A binder for this site on a Streptomyces STAS domain-containing protein faces a mixed chemical problem. The target presents the edge of a β-strand, whose backbone needs hydrogen-bond partners, beside nonpolar side chains and charged groups of both signs. Covering such a surface means displacing water without leaving polar groups buried and unpaired.

Target sequence: METRSPREDGQPSPARVRPGGPAPLLLQTVHEHRPGLGGISVLKARGTVDASNARLFSEALAEHVAHAGQAGEHPLLDLSEAYLACADAVRSLDRATGALAHTGRALSVVQPRPHVREALTSAGLPGIRVHATLASALDALTSREPPRERAYQPAYEPARPDPGGLG

Starting minibinder, 81 residues: GLADRYRRITFILILDEASDADFARLRVDVLVPLDSDVPLLRARATVRRRDGSVEVRDVTVDRRAVESWFDDAEEVAALAR

Predicted starting complex, target first:
Amino acid sequence: METRSPREDGQPSPARVRPGGPAPLLLQTVHEHRPGLGGISVLKARGTVDASNARLFSEALAEHVAHAGQAGEHPLLDLSEAYLACADAVRSLDRATGALAHTGRALSVVQPRPHVREALTSAGLPGIRVHATLASALDALTSREPPRERAYQPAYEPARPDPGGLG
Amino acid sequence: GLADRYRRITFILILDEASDADFARLRVDVLVPLDSDVPLLRARATVRRRDGSVEVRDVTVDRRAVESWFDDAEEVAALAR
């Protein structure tokens, strides 16, 4: 049984950009707000990062990290549809996340394919944290980051929860 | 803040260095209003050409088209012309 994706079979979409060449690298960033966590900025990559595009990928990733910082958002990178085909691709991640490492922050990398996860784990990049799922990444961020302004009163946790009693 | 009224979506299309295409990178930034369903959105396209030049264009894009751009690199690439 060889059912392929229901996309238009035999349609060579990549040929439009370069006949017979590799598909372009496509990145999408979406910003979301999560109660209890604040803003997140998720960059999803589709395609292969290799020596031919690693520099531009690094630049785009650095821009993503910087924009998230300016917006006060947590930066995430979704690699579920991406391959890292060379050492240059891993260096791209290192280069793009160095500024985060200086401040004890990190880019959350989610859903990397197994070969990518192994490469990132072996590299030990201080500016990234790797998670198998988005949910795991968000849970880790919620546990480490206190709510934005409202440092909770001690009574919120252990004692009688009465958030409306003061107001 | 701006995040309270808009969702930002950014698309980046990167071509390899061996490509014949006349641009190396296209970036499109879209602001999507959270509290309205306007069919046309403002977007800014930044094109880095092979000769090193950078072009910035303000364009209007269909809200529904934006939802398909991640699956259709050719449609996004059209904004570089």

All structures and binding effects described here are computed, and none of the binders has been made or assayed. Each mutant is built from the best design so far and compared with it, and substitutions always refer to the binder.

## Asp16Gly

Asp16 lies in the loop after the binder's first strand and only grazes target Pro22 and Ser52. Its replacement by glycine is computed to be favorable and is carried forward. Gly16 makes similarly faint contact, with target Ser52 and Asn53, so the contacts do not explain the gain. Glycine may let the loop turn with less strain.

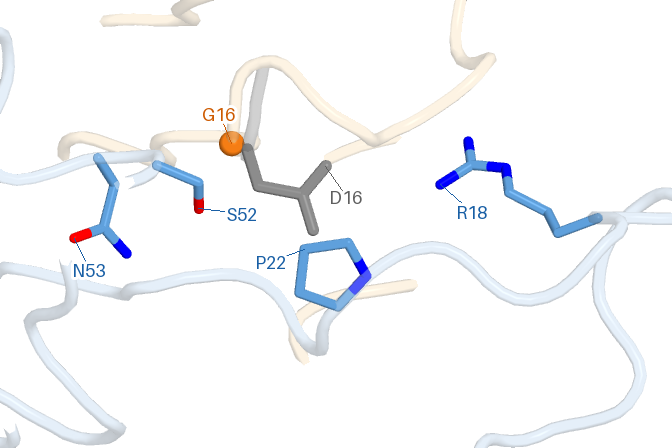
Asp16Gly, with the old side chain in gray, the new residue in orange, and target Arg18, Pro22, Ser52 and Asn53 in blue. These views use one predicted model apiece and draw its polar contacts as dashes; some don't hold up in repeat predictions, and the text doesn't count them.

## Asp71Gln

Binder loop residue Asp71 forms a salt bridge with target Arg46. With glutamine here, predicted binding is essentially unchanged, and aspartate stays. Gln71 merely brushes target Pro14 and Arg46, which suggests that the lost ion pair contributes little on balance.

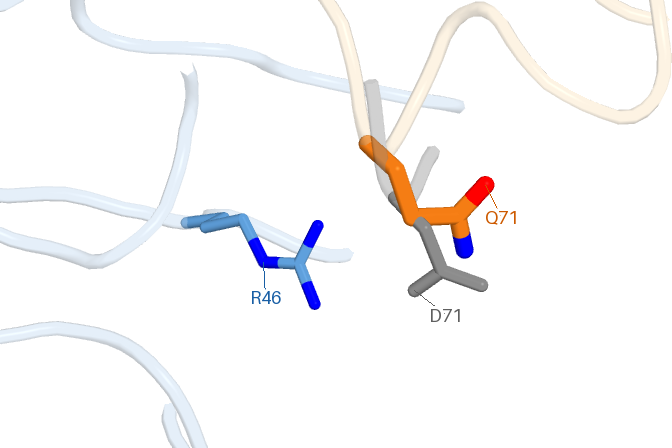
Asp71Gln beside target Arg46.

## Trp69Gly

Trp69, in the same binder loop, makes only marginal contact with target Leu26 despite its size. The modelled interface improves with glycine, and this mutant becomes the best design so far. Gly69 makes a backbone hydrogen bond to target Arg46, and binder Phe11 and Val76 now rest against target Leu26, while binder Phe70 gives up its packing with target Leu26, Gln28 and Lys44. Removing the indole probably frees the loop to settle differently against the target.

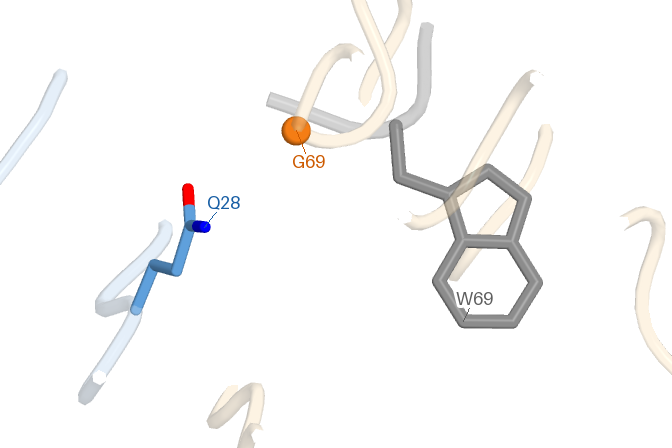
Trp69Gly near target Gln28, with the previous binder superimposed on the new pose.

## Ile12Val + Leu13Trp

Both positions lie in the binder's first strand. Ile12 pairs its backbone with target Leu27 and packs against that residue, while Leu13 contacts target Leu26. The double mutant is a poorer predicted binder and is set aside. Val12 keeps the backbone bond but loses the packing, and Trp13 spans target Pro24 and Leu26. The pose shifts, breaking the contacts of binder Arg25, Phe70 and Ala73 with target Glu59, Arg46 and Pro24, respectively. Too little bulk at 12, too much at 13, or both could be responsible.

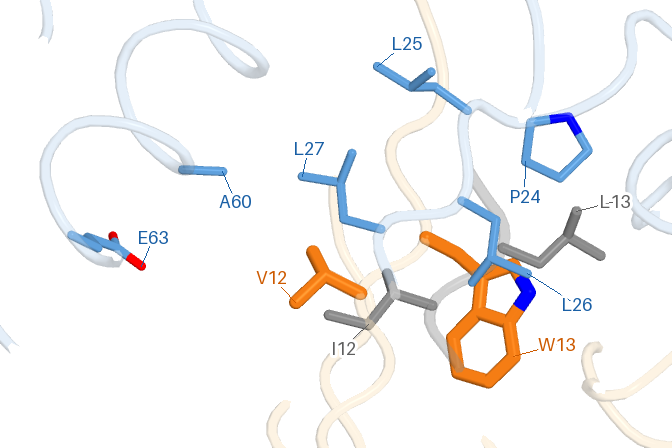
Ile12Val + Leu13Trp with target Pro24, Leu25, Leu26, Leu27, Ala60 and Glu63.

## Ala18Gly + Ala24Glu

Ala18, in a binder loop, lightly touches target Pro22, and Ala24, in the second strand, just reaches target Leu56. Together the substitutions give a better predicted binder, and both are kept. Gly18 only skims target Gly21 and Pro22, whereas Glu24 forms a salt bridge with target Arg55 and lies against Leu56. Glutamate plausibly suits this helix by offering methylene groups to the leucine and a carboxylate to the arginine, although its effect cannot be separated from that of Gly18.

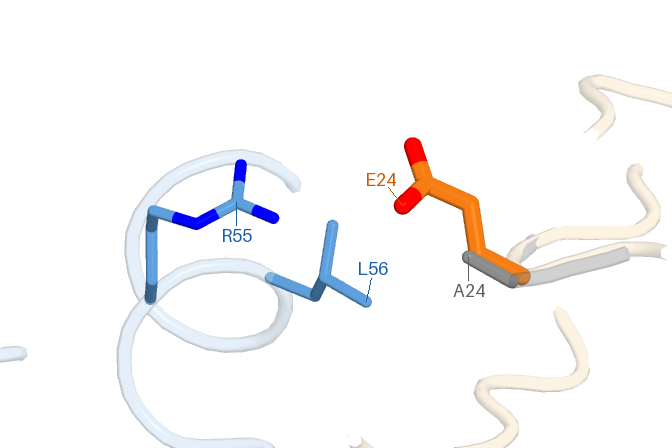
Ala24Glu with target Arg55 and Leu56.

## Phe11Gln + Glu74Asp

Phe11, in the binder's first strand, covers target Leu26 and Gln28, and Glu74, in its second helix, has a glancing contact with target Arg18. The modelled interface deteriorates, so neither substitution is retained. Gln11 still meets Gln28 but leaves Leu26, and Asp74 has no persistent partner. Lost nonpolar packing is a likely cost, apparently not repaid by a new backbone hydrogen bond from binder Val66 to target Gln28 or a salt bridge from binder Asp71 to target Arg46.

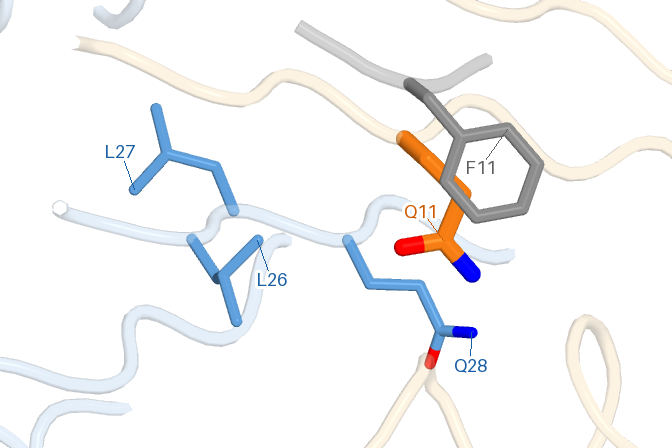
Phe11Gln with target Leu26, Leu27 and Gln28.

## Phe11Tyr

This substitution adds a hydroxyl to the ring that lies over target Leu26 and Gln28. It is computed to be neutral, and phenylalanine remains. Tyr11 preserves the packing and adds a hydrogen bond to Gln28. The ring seems to be the useful part, with the new bond perhaps only replacing one to water.

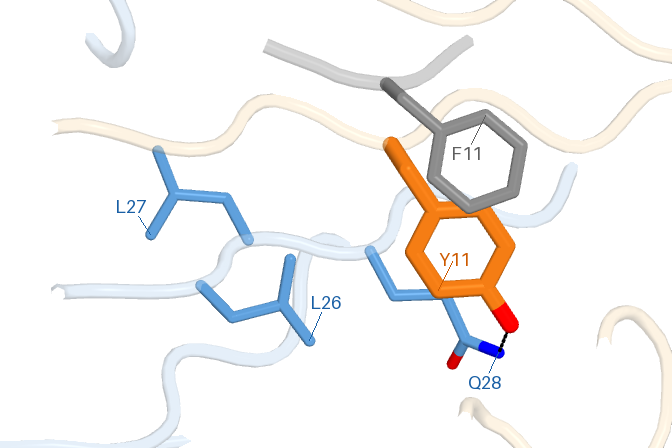
Phe11Tyr alongside target Leu26, Leu27 and Gln28.

## Arg48Ile + Gly69Gln

Arg48, in the binder's third strand, forms a salt bridge with target Glu59, and Gly69 has its backbone bond to target Arg46. The combination is computed to be unfavorable and is dropped. Ile48 makes no lasting target contact, and binder Arg25 also loses its bridge to Glu59. Gln69 keeps the backbone bond and packs against target Gln28. The penalty may come from the lost charge pairing, a less flexible loop, or both.

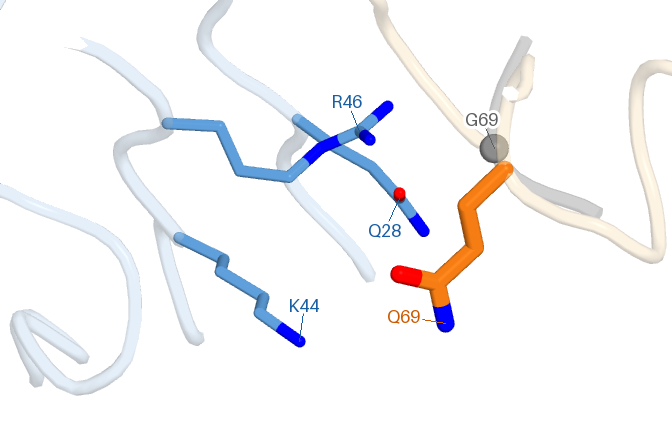
Gly69Gln with target Gln28, Lys44 and Arg46.

## Arg7Asn

Arg7, early in the binder's first strand, leans on target Val30. The asparagine mutant is a comparable predicted binder and is not adopted. Asn7 has no stable contact, and the backbone pairing of binder Arg8 with target His31 is lost. This end of the strand appears to tolerate some fraying.

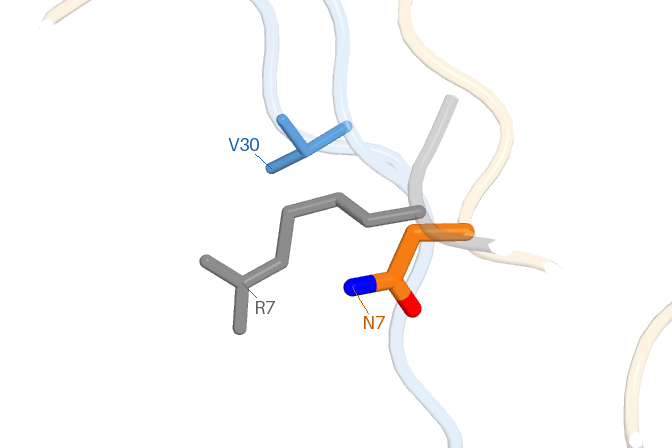
Arg7Asn next to target Val30.

## Ser36Gly

Ser36 sits in a binder loop with no consistent target contact. The modelled interface neither improves nor deteriorates with glycine, and serine is kept. Gly36 is equally unengaged, so added flexibility here probably has little bearing on the site.

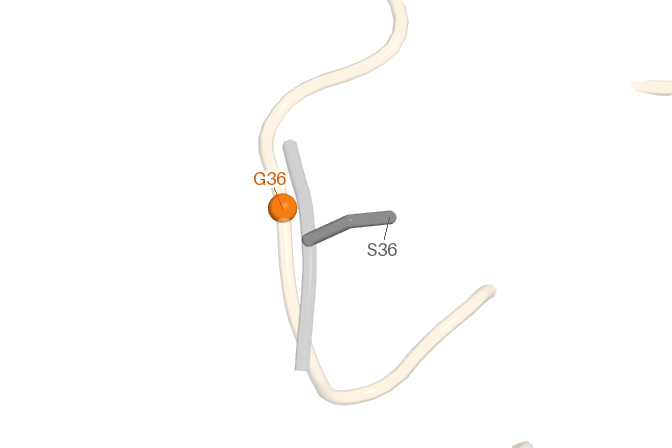
Ser36Gly, with no target residue near enough to be drawn.

## Glu17Tyr

Binder loop residue Glu17 pairs its backbone with that of target Ser52. Tyrosine leaves predicted binding about the same, and the best design so far stands. Tyr17 maintains the hydrogen bond and adds packing against Ser52. Since such different side chains serve equally, the position probably acts mainly through its backbone.

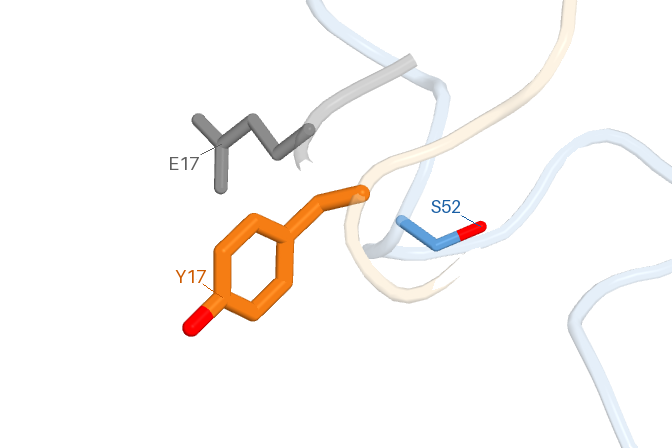
Glu17Tyr with target Ser52.

## Ala77Arg

Ala77, in the binder's second helix, has no regular partner on the target. Arginine is computed to make little difference and is not carried forward. It places a positive charge near target Arg18, but flexible, solvated side chains may soften the repulsion.

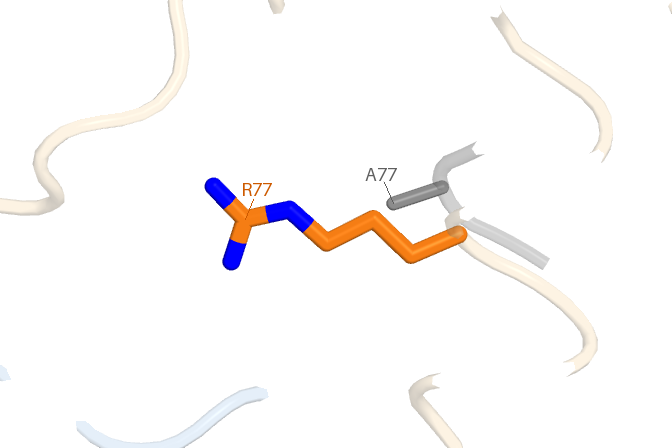
Ala77Arg, with no target residue within drawing range.

## Phe70Ile + Ala73Leu

Binder loop residue Phe70 makes a backbone hydrogen bond to target Arg46, and Ala73, in the second helix, sits against target Pro24. This mutant is a poorer predicted binder and is discarded. Ile70 keeps the bond, and Leu73 reaches both Pro24 and target Leu26. Binder Ile14, Asp71 and Glu74 gain contacts with target Leu27, Arg46 and Arg16, respectively, but binder Leu13 and Val76 leave Leu26, and Gly69 loses its bond to Arg46. The leucine may displace its neighbors, or the β-branched isoleucine may reshape the loop.

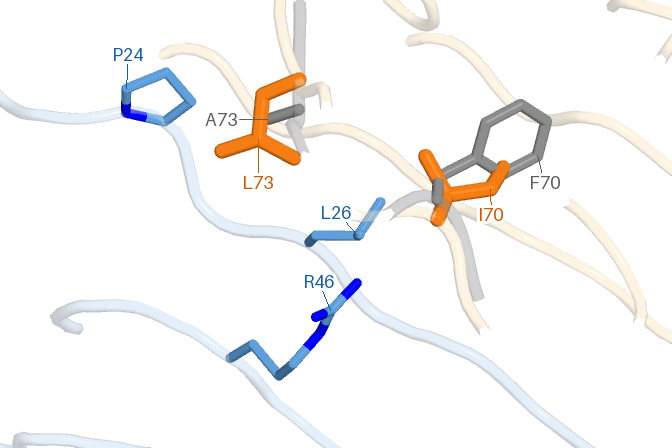
Phe70Ile + Ala73Leu with target Pro24, Leu26 and Arg46, the previous binder overlaid on the new pose.

## Gly69Leu

Binder Gly69 engages target Arg46 through a backbone hydrogen bond. When leucine takes its place, the modelled interface deteriorates, so glycine stays. Leu69 retains the bond and packs against target Gln28, but binder Phe11 loses contact with target Leu26. As with tryptophan, a bulky side chain here seems to hinder the arrangement that glycine allows.

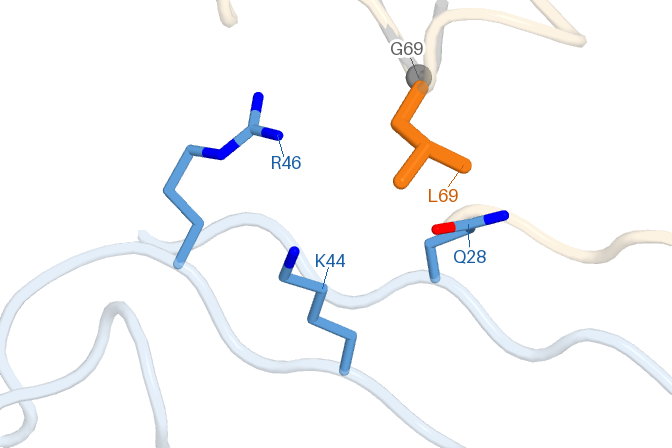
Gly69Leu among target Gln28, Lys44 and Arg46.

## Gly69Glu + Asp72Tyr

Of these binder loop residues, Gly69 bonds to target Arg46, while Asp72 has no sustained contact. The pair of substitutions is computed to be unfavorable and is not kept. Glu69 holds the backbone bond, meets target Gln28 and forms a salt bridge with target Lys44, whereas Tyr72 finds no partner. Binder Leu13 moves from target Leu26 to Pro24, binder Val76 also leaves Leu26, and binder Arg8 loses its backbone pairing with target His31. This fits a preference for glycine at 69, though Tyr72 may contribute.

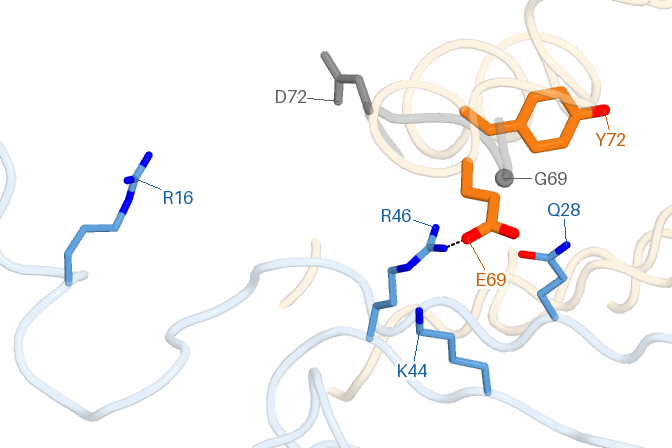
Gly69Glu + Asp72Tyr with target Arg16, Gln28, Lys44 and Arg46.

## Leu13Ile + Gly18Ile

Binder strand residue Leu13 packs against target Leu26, and loop residue Gly18 grazes target Gly21 and Pro22. Isoleucine at both positions yields a poorer predicted binder, which is set aside. Ile13 touches target Pro24 and Leu26, Ile18 makes no stable contact, and binder Val76 loses its hold on Leu26. β-Branching could disturb the packing at 13 or restrict the loop at 18, and this mutant cannot distinguish the two.

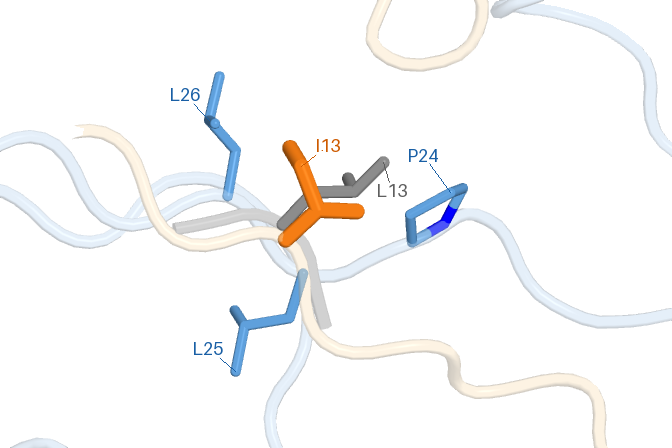
Leu13Ile with target Pro24, Leu25 and Leu26.

## Thr10Phe + Ile14Glu

In the binder's first strand, Thr10 and Ile14 pair their backbones with target Thr29 and Leu25, respectively, and Ile14 also nestles against target Leu25 and Leu56. The modelled interface deteriorates sharply, and the mutant is rejected. The backbone bonds persist, Phe10 packs against Thr29, and Glu14 contacts the same leucines while hydrogen-bonding to the backbone of target Phe57. Binder Arg25 loses its salt bridge with target Glu59. Stripping water from a carboxylate among leucines is the likeliest cost, although Phe10 may share in it.

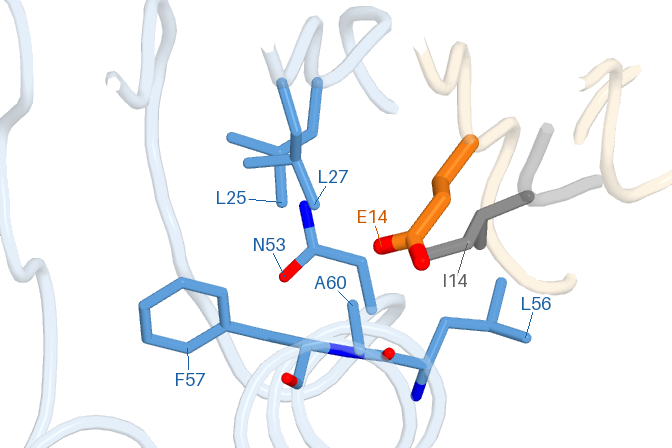
Ile14Glu with target Leu25, Leu27, Asn53, Leu56, Phe57 and Ala60.

## Phe70Ser

Binder Phe70 contacts the target through a backbone hydrogen bond to Arg46. Serine here is computed to be unfavorable, and phenylalanine is retained. Ser70 keeps the bond, but binder Gly69 loses its own bond to Arg46, and binder Phe11 leaves target Leu26. New salt bridges from binder Arg7 and Arg27 to target Glu32 and Glu63, and packing of binder Asp71 against Arg46, do not compensate. The ring probably helps position the loop, since the Gly69 bond also disappears in the mutant carrying Ile70.

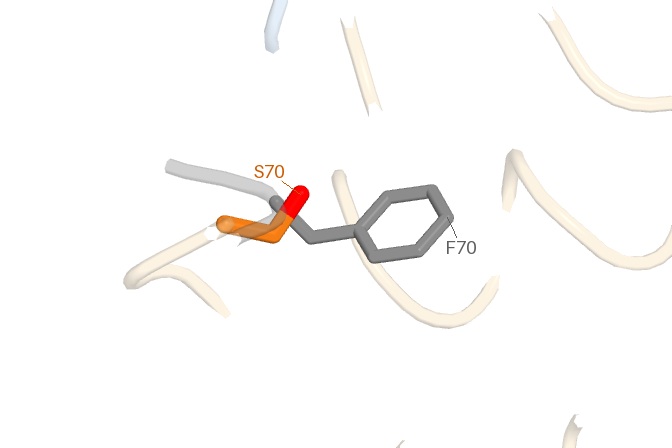
Phe70Ser, with the previous binder superimposed on the new pose and no target residue close enough to show.

## The overall best design

The best design carries Asp16Gly + Ala18Gly + Ala24Glu + Trp69Gly. It is a far better predicted binder than the starting design, and its interface is modelled with confidence.

Final sequence: GLADRYRRITFILILGEGSDADFERLRVDVLVPLDSDVPLLRARATVRRRDGSVEVRDVTVDRRAVESGFDDAEEVAALAR

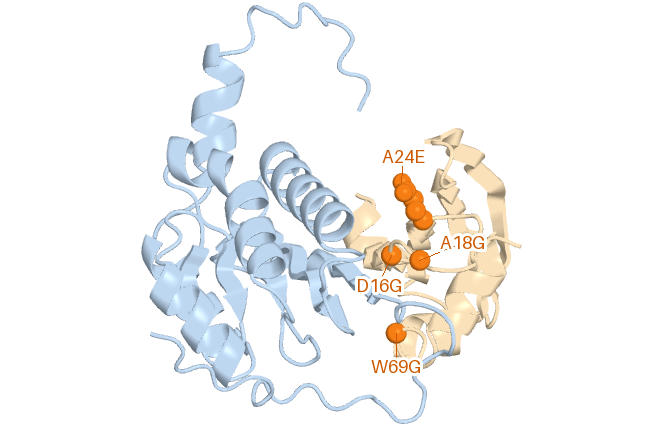
The whole final complex, with the target in pale blue, the binder in pale orange and the side chains that differ from the start as orange spheres.

The predictions favor a binder strand laid along the target's strand edge, with binder Arg8, Thr10, Ile12 and Ile14 pairing their backbones with target His31, Thr29, Leu27 and Leu25. Nonpolar side chains complete this core: an aromatic ring at 11, leucine at 13 and valine at 76 around target Leu26, isoleucine at 12 on target Leu27, and isoleucine at 14 against target Leu25 and Leu56. Along the target helix, complementary charges are favored, with binder Glu24 facing target Arg55, binder Arg25 facing target Glu59 and Glu63, and binder Arg48 also reaching Glu59. In the binder's loops, the models prefer glycine at 16 and 69 and phenylalanine at 70.

Binder positions 7, 17, 36, 71 and 77 tolerate the substitutions examined. The predictions argue against a bulky residue at 69 or a small polar one at 70 and, on the less direct evidence of double mutants, against a charge at 14, a nonaromatic polar residue at 11 or extra bulk at 13 and 73. Added salt bridges bring no net predicted benefit in mutants that also lose packing around target Leu26.